The target was the biofilm protein TabA from Ruminobacter; the sequence used may represent a single domain of it. The site was a patch where a helix leads through a short loop into a strand.

Target sequence: MYCGNFNDLPEKEHDTPLVKYIREAVALNASGRVELKKGLVYANFDTSRTELTANRKFEYHKDFLDVHVILTGCETIGFTPKKFQENSGIKHTFDSEKDLGFIEEELPACYVTLHPGDFAIFLPEELHKPLCAVNEQPIEIKKIVLKVHKDFYAHCLSLSV

Starting minibinder, 87 residues: GEYYSLILVESESGEYSLVFIKDDKAYPLFIADEKFLKNVQDGKTLSPEDRKVVREKLKENPDVVEFLFKKYPDEDSSGIREILEEQ

In silico complex, binder last:
């Protein structure tokens, strides 16, 4: 898990394709789902309502990393410092068509609270619990969820030449 | 420094848009799905300097231009042709 703010990234330090995709998605400010690089990078432009943390489940993906970018409002995201392992005995489900798994039991969690301009990155198989309400007060938020295929992630971290 | 990018985006409907990005602003050059672009900047006219940058990027990506011309009729893609034909 990594956190940053897209307005506070020095140009010469953040040359990576991932940061460029984040900036492009923010500049587009589109609606719905858009492909930025077919099969490898897409963005969902979501208007969602946060919920009480007790009503949220941990989720994970196998083939894509997530970048959660907050545009309006605020969102708390739960995460675990321990990597999820399918042989751990933890109850879970996985939908291969959606690349989406859920944890079906309570786990200890860390929390990060994101404000407009903030983003958080979750690698494949990193547990995250999005859309948790800040101060137990559900609100409407606008966010981007950028998805990067695992086979393209290493390229996205390399510096442009 | 200025940031420039020319991106081809595909919406959920399977339609395409060609968008020029400059300094965190989006300037649509071609829009096939108007729902996708309700929230983009309404840039009526790029500066002559920015249009020159766009023209150079279009020339560097002839396969993207050819794809759009084949997929979309001349009336829908005329703005791209105008930029390519300018001096």

On the target, the helix presented Lys20, Arg23, Glu24, Ala27 and Leu28, the loop Asn29 to Ser31, and the strand Arg33 to Leu36, with Lys38 just beyond. All structures here were predicted, and all outcomes were computed from their interfaces rather than measured.

## Round 1: V9K

Val9, on the binder's first strand, lightly touched target Leu28, Glu35 and Leu36. Changing it to lysine was predicted to diminish binding sharply. The variant could not be placed reliably on the target, perhaps because a long, charged side chain fits poorly beside two leucines.

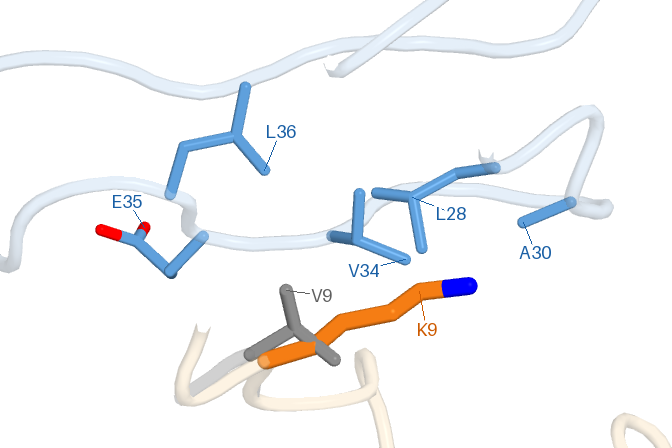
V9K overlaid on the earlier pose, with the old side chain gray, the new one orange, and target residues including Leu28 and Leu36 blue. Throughout, dashed lines are the polar contacts of just the one model drawn; the discussion ignores those that don't recur across predictions.

## Round 2: I7L

On the same strand, Ile7, which rested against target Glu24, became leucine. The change was predicted to be neutral and was not kept. Leucine made the same contact, consistent with its similar size and chemistry.

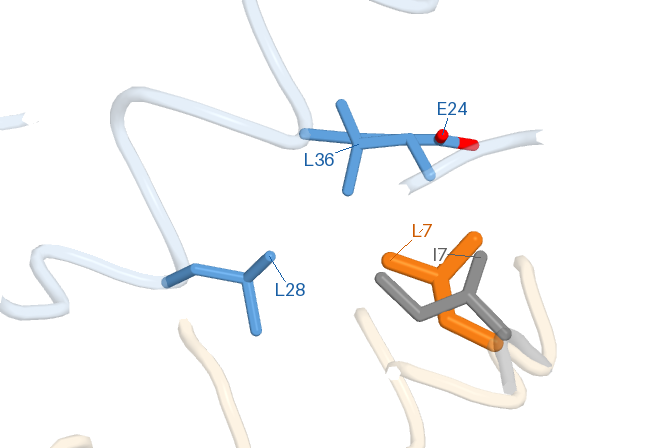
I7L beside target Glu24, Leu28 and Leu36.

## Round 3: I7Y, V9R, D24Q

Binder Ile7, against target Glu24, became tyrosine; Val9, near target Leu28, became arginine; and loop residue Asp24, grazing target Ala27, became glutamine. Predicted affinity was far lower. No dependable complex emerged. The charge at position 9 echoed round 1, though the other changes may have contributed.

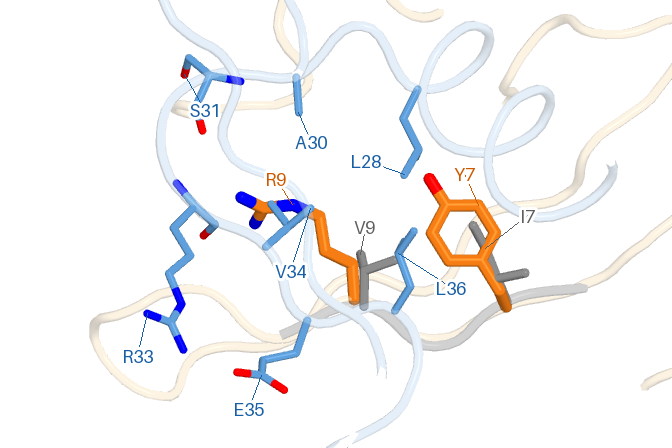
I7Y and V9R overlaid on the earlier pose, near target Leu28, Val34 and Leu36.

## Round 4: E12W, N39R

Two binder loop residues changed: Glu12, which lay against target Arg33 and shared a backbone hydrogen bond with it, and Asn39, which brushed target Asn29. The tryptophan and arginine pair was inferior by the score. Its placement was uncertain, leaving the cause unresolved.

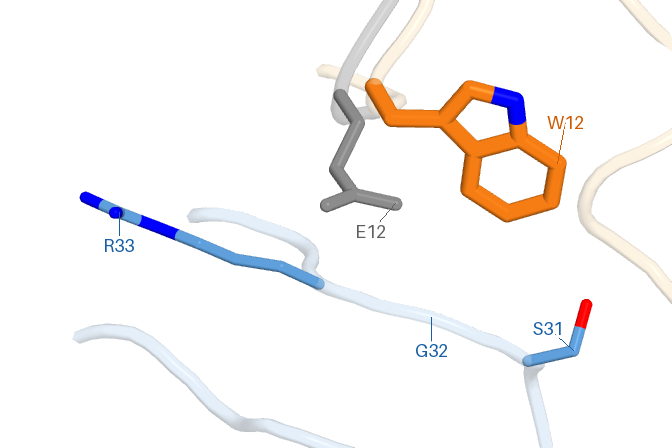
E12W beside target Ser31, Gly32 and Arg33.

## Round 5: I21Y, F36V

Ile21, on the binder's second strand, contacted target Ala27, while loop residue Phe36 covered target Ala30 and Val34. Substituting tyrosine and valine, respectively, was predicted to be strongly deleterious. The binder found no convincing position. Crowding at 21 and the loss of aromatic surface at 36 were both plausible causes.

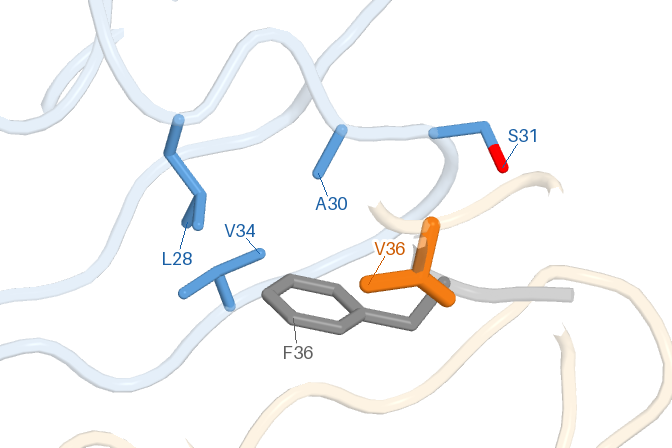
F36V among target Leu28, Ala30, Ser31 and Val34.

## Round 6: V9L

Binder Val9, at the edge of target Leu28, Glu35 and Leu36, became leucine. Predicted affinity was lower, and the binding geometry was again unclear. Since even a slightly larger nonpolar residue was disfavored, space or valine's preference for strands probably mattered here.

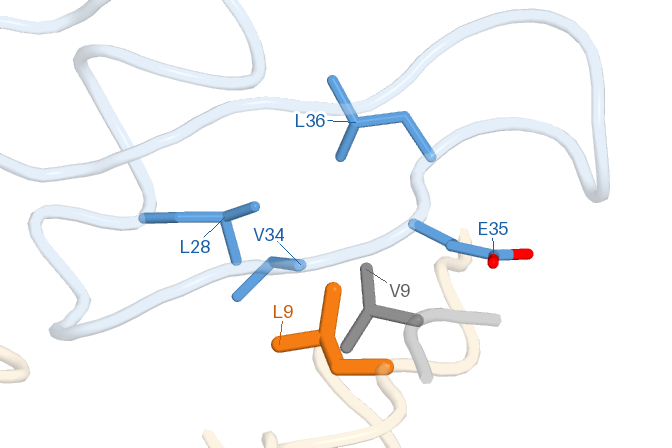
V9L facing target Leu28, Val34, Glu35 and Leu36.

## Round 7: S5H, D24I

Histidine replaced first-strand Ser5, a hydrogen-bond partner of target Glu24, and isoleucine replaced binder Asp24, which skimmed target Ala27. Together they were predicted to diminish binding greatly. No trustworthy pose resulted; histidine may have been too bulky to reproduce serine's bond. The starting sequence remained the working design.

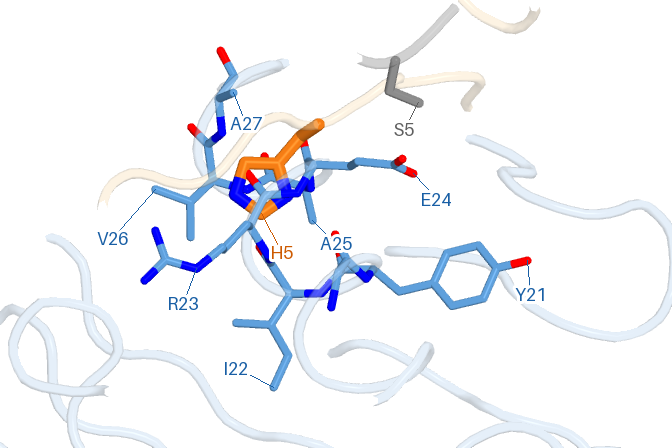
S5H overlaid on the earlier pose, along target Lys20 to Ala27.

## Round 8: E10I, K38N

First-strand Glu10, which became isoleucine, had paired backbones with target Glu35, leaned on it, and formed a salt bridge with target Lys38. The binder's own Lys38, a loop residue without a lasting contact, became asparagine. The pair was predicted to boost binding greatly and entered the working design.

Ile10 kept the backbone bond and lay against target Glu35 and Lys38, probably using the nonpolar stems of those charged side chains. Asn38 hydrogen-bonded to the backbone of target Ala30 and touched Ser31, while binder Val9 settled onto target Leu28. Either change, or both, could have driven the gain.

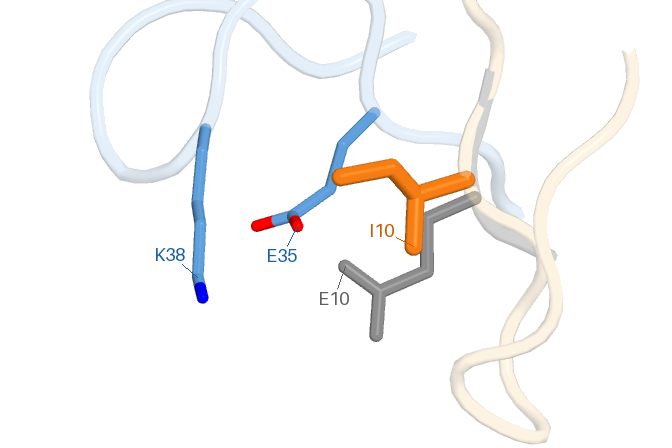
E10I beside target Glu35 and Lys38.

## Round 9: I10H, E12W, N38V

This round changed binder Ile10 (against target Glu35 and Lys38), Glu12 (against target Arg33) and Asn38 (bonded to target Ala30). By the score, the variant was far inferior to the new working design. It had no reliable pose. Valine cannot make asparagine's side-chain hydrogen bond, but that was only one possible cause.

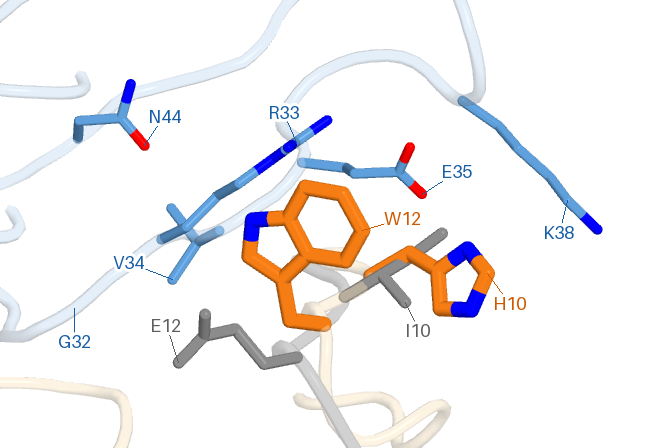
E12W and I10H overlaid on the earlier pose, near target Arg33, Glu35 and Lys38.

## Round 10: N38E, N39L

Binder Asn38, which engaged target Ala30 and Ser31, became glutamate, and Asn39, just reaching target Asn29, became leucine. The combination was predicted to be deleterious. Neither new residue held a contact, and binder Val9 lost its packing against target Leu28, although Glu12 gained a bond to the target's Arg33 backbone. A likely factor was that glutamate's charged side chain cannot donate a hydrogen bond.

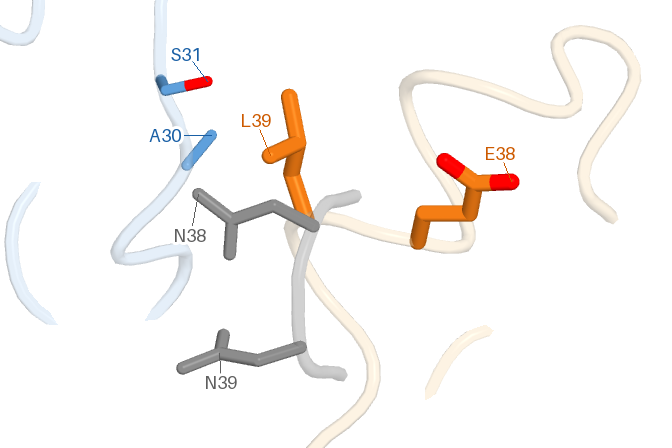
N38E and N39L near target Ala30 and Ser31, with the old binder overlaid on the new pose.

## Round 11: F36Y, L37I

Binder Phe36 covered target Ala30 and Val34 and bonded through its backbone to Ser31; its neighbor Leu37 met target Leu28. With tyrosine and isoleucine in their places, predicted affinity was lower. Ile37 kept its contact, and Tyr36 retained target Val34 and a Ser31 backbone bond but lost Ala30. The hydroxyl may have suited this nonpolar patch poorly, or isoleucine's branching may have strained the loop.

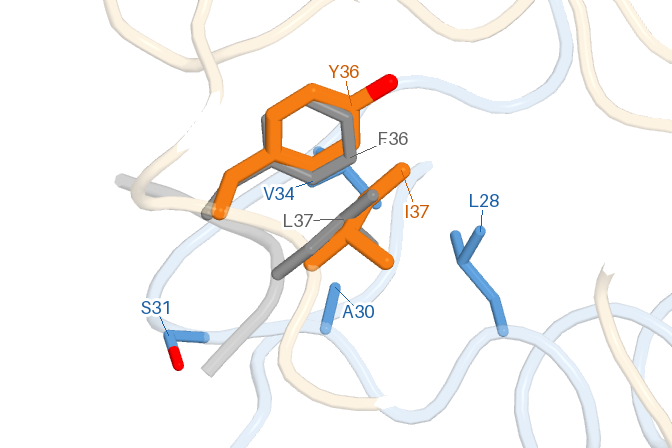
F36Y and L37I against target Leu28, Ala30, Ser31 and Val34.

## Round 12: E12Q, A26R, N38S

The binder residues changed were Glu12, against target Arg33; third-strand Ala26, close to target Ala27 and Leu28; and Asn38, bonded to target Ala30. The trio was predicted to diminish binding severely, and the complex was poorly defined. Arginine may have crowded the target helix, or serine fallen short of the target backbone.

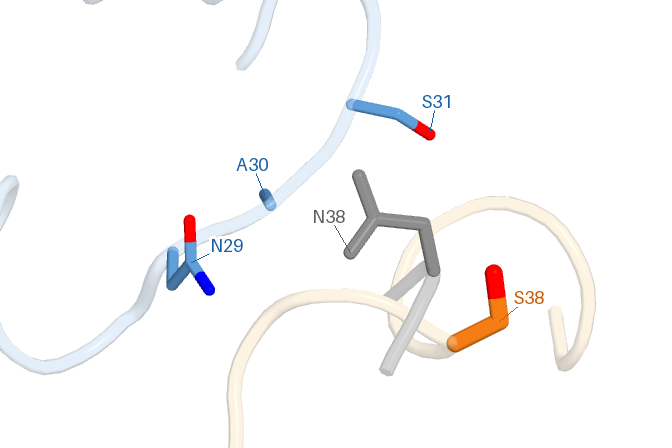
N38S overlaid on the earlier pose, beside target Asn29, Ala30 and Ser31.

## Round 13: L8I, F36D, L37S

First-strand Leu8, marginally touching target Glu35 and Leu36, became isoleucine. Binder Phe36 and Leu37, which together covered target Leu28, Ala30 and Val34, became aspartate and serine. Predicted affinity was much lower. No credible pose remained, plausibly because small polar groups could not cover that hydrophobic patch.

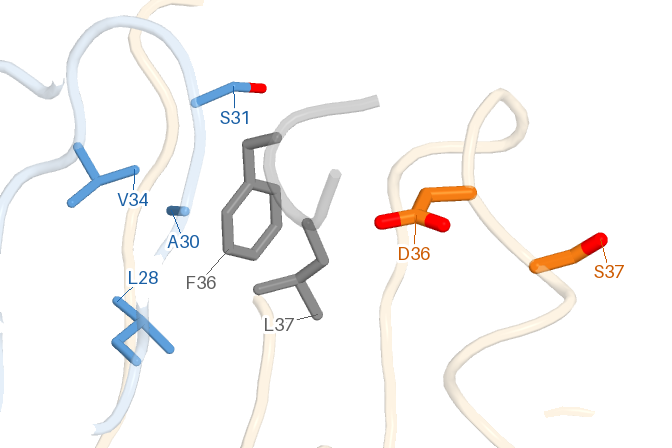
F36D and L37S overlaid on the earlier pose, near target Leu28, Ala30 and Val34.

## Round 14: I10Y

Tyrosine replaced binder Ile10, which spanned target Glu35 and Lys38. This single change was predicted to be highly deleterious. Tyr10 preserved the backbone bond and packing with Glu35 but lost target Lys38, suggesting that a flat ring fitted less well than a compact, branched side chain.

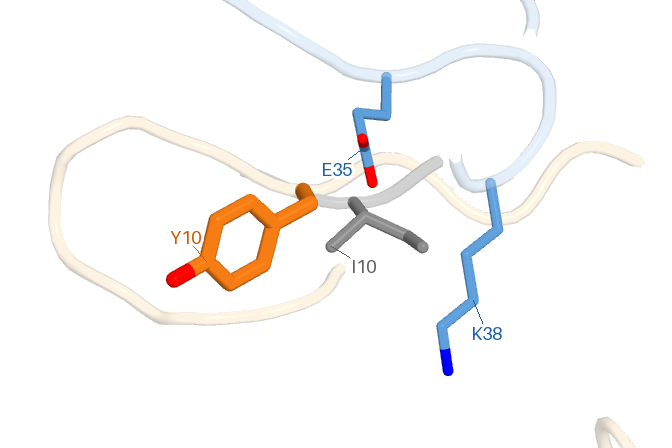
I10Y beside target Glu35 and Lys38.

## Round 15: F36W

Binder Phe36, lying over target Ala30 and Val34 and bonded to Ser31, became tryptophan. The change was predicted to be beneficial and was carried forward. Trp36 kept both nonpolar contacts and the backbone pairing with Ser31, and also reached target Leu28, so the larger ring probably covered the patch more fully. Elsewhere, target Arg23 gained a contact with binder Tyr3 and a salt bridge with binder Asp24.

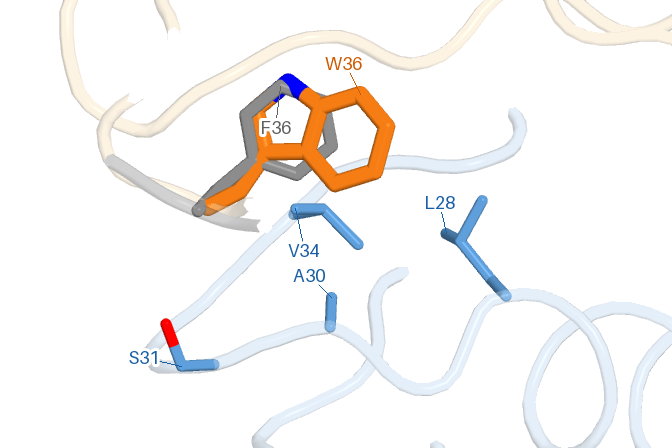
F36W among target Leu28, Ala30, Ser31 and Val34.

## Round 16: I7L, S13D, S77T

Binder Ile7, against target Glu24, became leucine. Loop residue Ser13 and third-helix Ser77, neither in sustained contact with the target, became aspartate and threonine. Superior by the score, this variant became the working design.

Leu7 touched target Leu36 as well as Glu24, while Asp13 and Thr77 made no lasting contacts. Binder Tyr3 gained packing against target Glu24, and the salt bridge to target Arg23 disappeared. Because I7L alone had been predicted neutral in the starting design, the contacts did not settle the source of the gain.

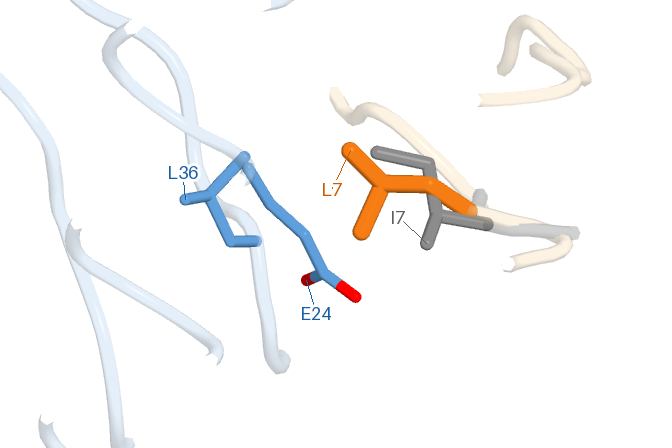
I7L beside target Glu24 and Leu36.

## Round 17: L8F, N38E

Binder Leu8, grazing target Glu35 and Leu36, became phenylalanine. Asn38, by now bonded to the backbone of target Asn29 and resting on Ala30, became glutamate. Predicted affinity was far lower, and neither change was kept.

Phe8 stayed peripheral and Glu38 disengaged. Binder Leu7 lost target Leu36, and Tyr3 shifted from target Arg23 to Lys20, although bonds to target Arg23 and Arg33 returned. As in round 10, losing the asparagine was a likely contributor, though it was never tested alone.

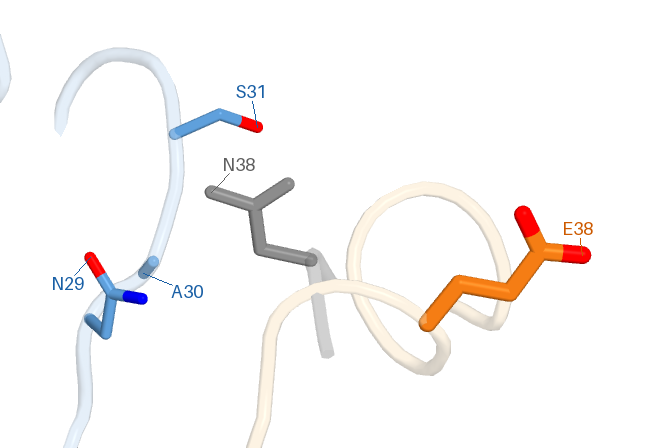
N38E near target Asn29, Ala30 and Ser31.

## The final design

The best design came from round 16 and carried I7L, E10I, S13D, F36W, K38N and S77T. Its predicted affinity was far higher than the starting design's, and its interface was modelled with confidence.

Final sequence: GEYYSLLLVISEDGEYSLVFIKDDKAYPLFIADEKWLNNVQDGKTLSPEDRKVVREKLKENPDVVEFLFKKYPDEDTSGIREILEEQ

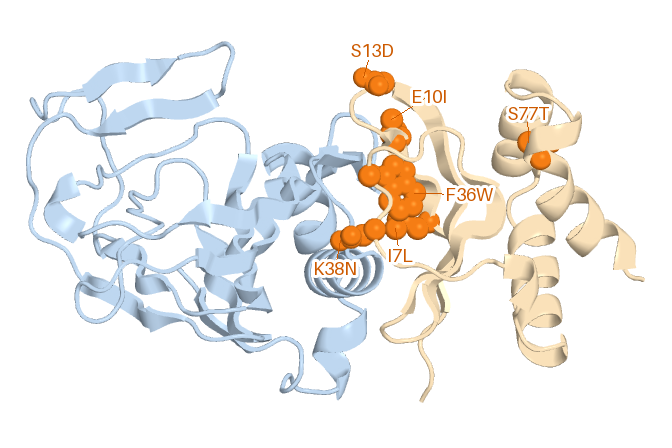
The final complex, with the target pale blue, the binder pale orange, and side chains that differ from the start as orange spheres.

The predictions favored a binder that covered the target's nonpolar patch at Leu28, Ala30 and Val34. Tryptophan did this best at binder position 36, with Val9, Val19 and Ala26 also meeting target Leu28, and Ile21 meeting target Ala27. At position 10, the preferred residue was isoleucine, pairing backbones with target Glu35 and reaching target Lys38. Polar anchors surrounded this center: binder Tyr3 and Ser5 bonded to target Glu24, with an aliphatic residue at 7 alongside, and asparagine at 38 bonded to the backbone of the target loop.

The clearest things to avoid, by prediction, were larger or charged replacements for binder Val9 and tyrosine at 10. Small or polar residues at 36 and replacements for Asn38 were also disfavored, though that evidence came only from combined changes.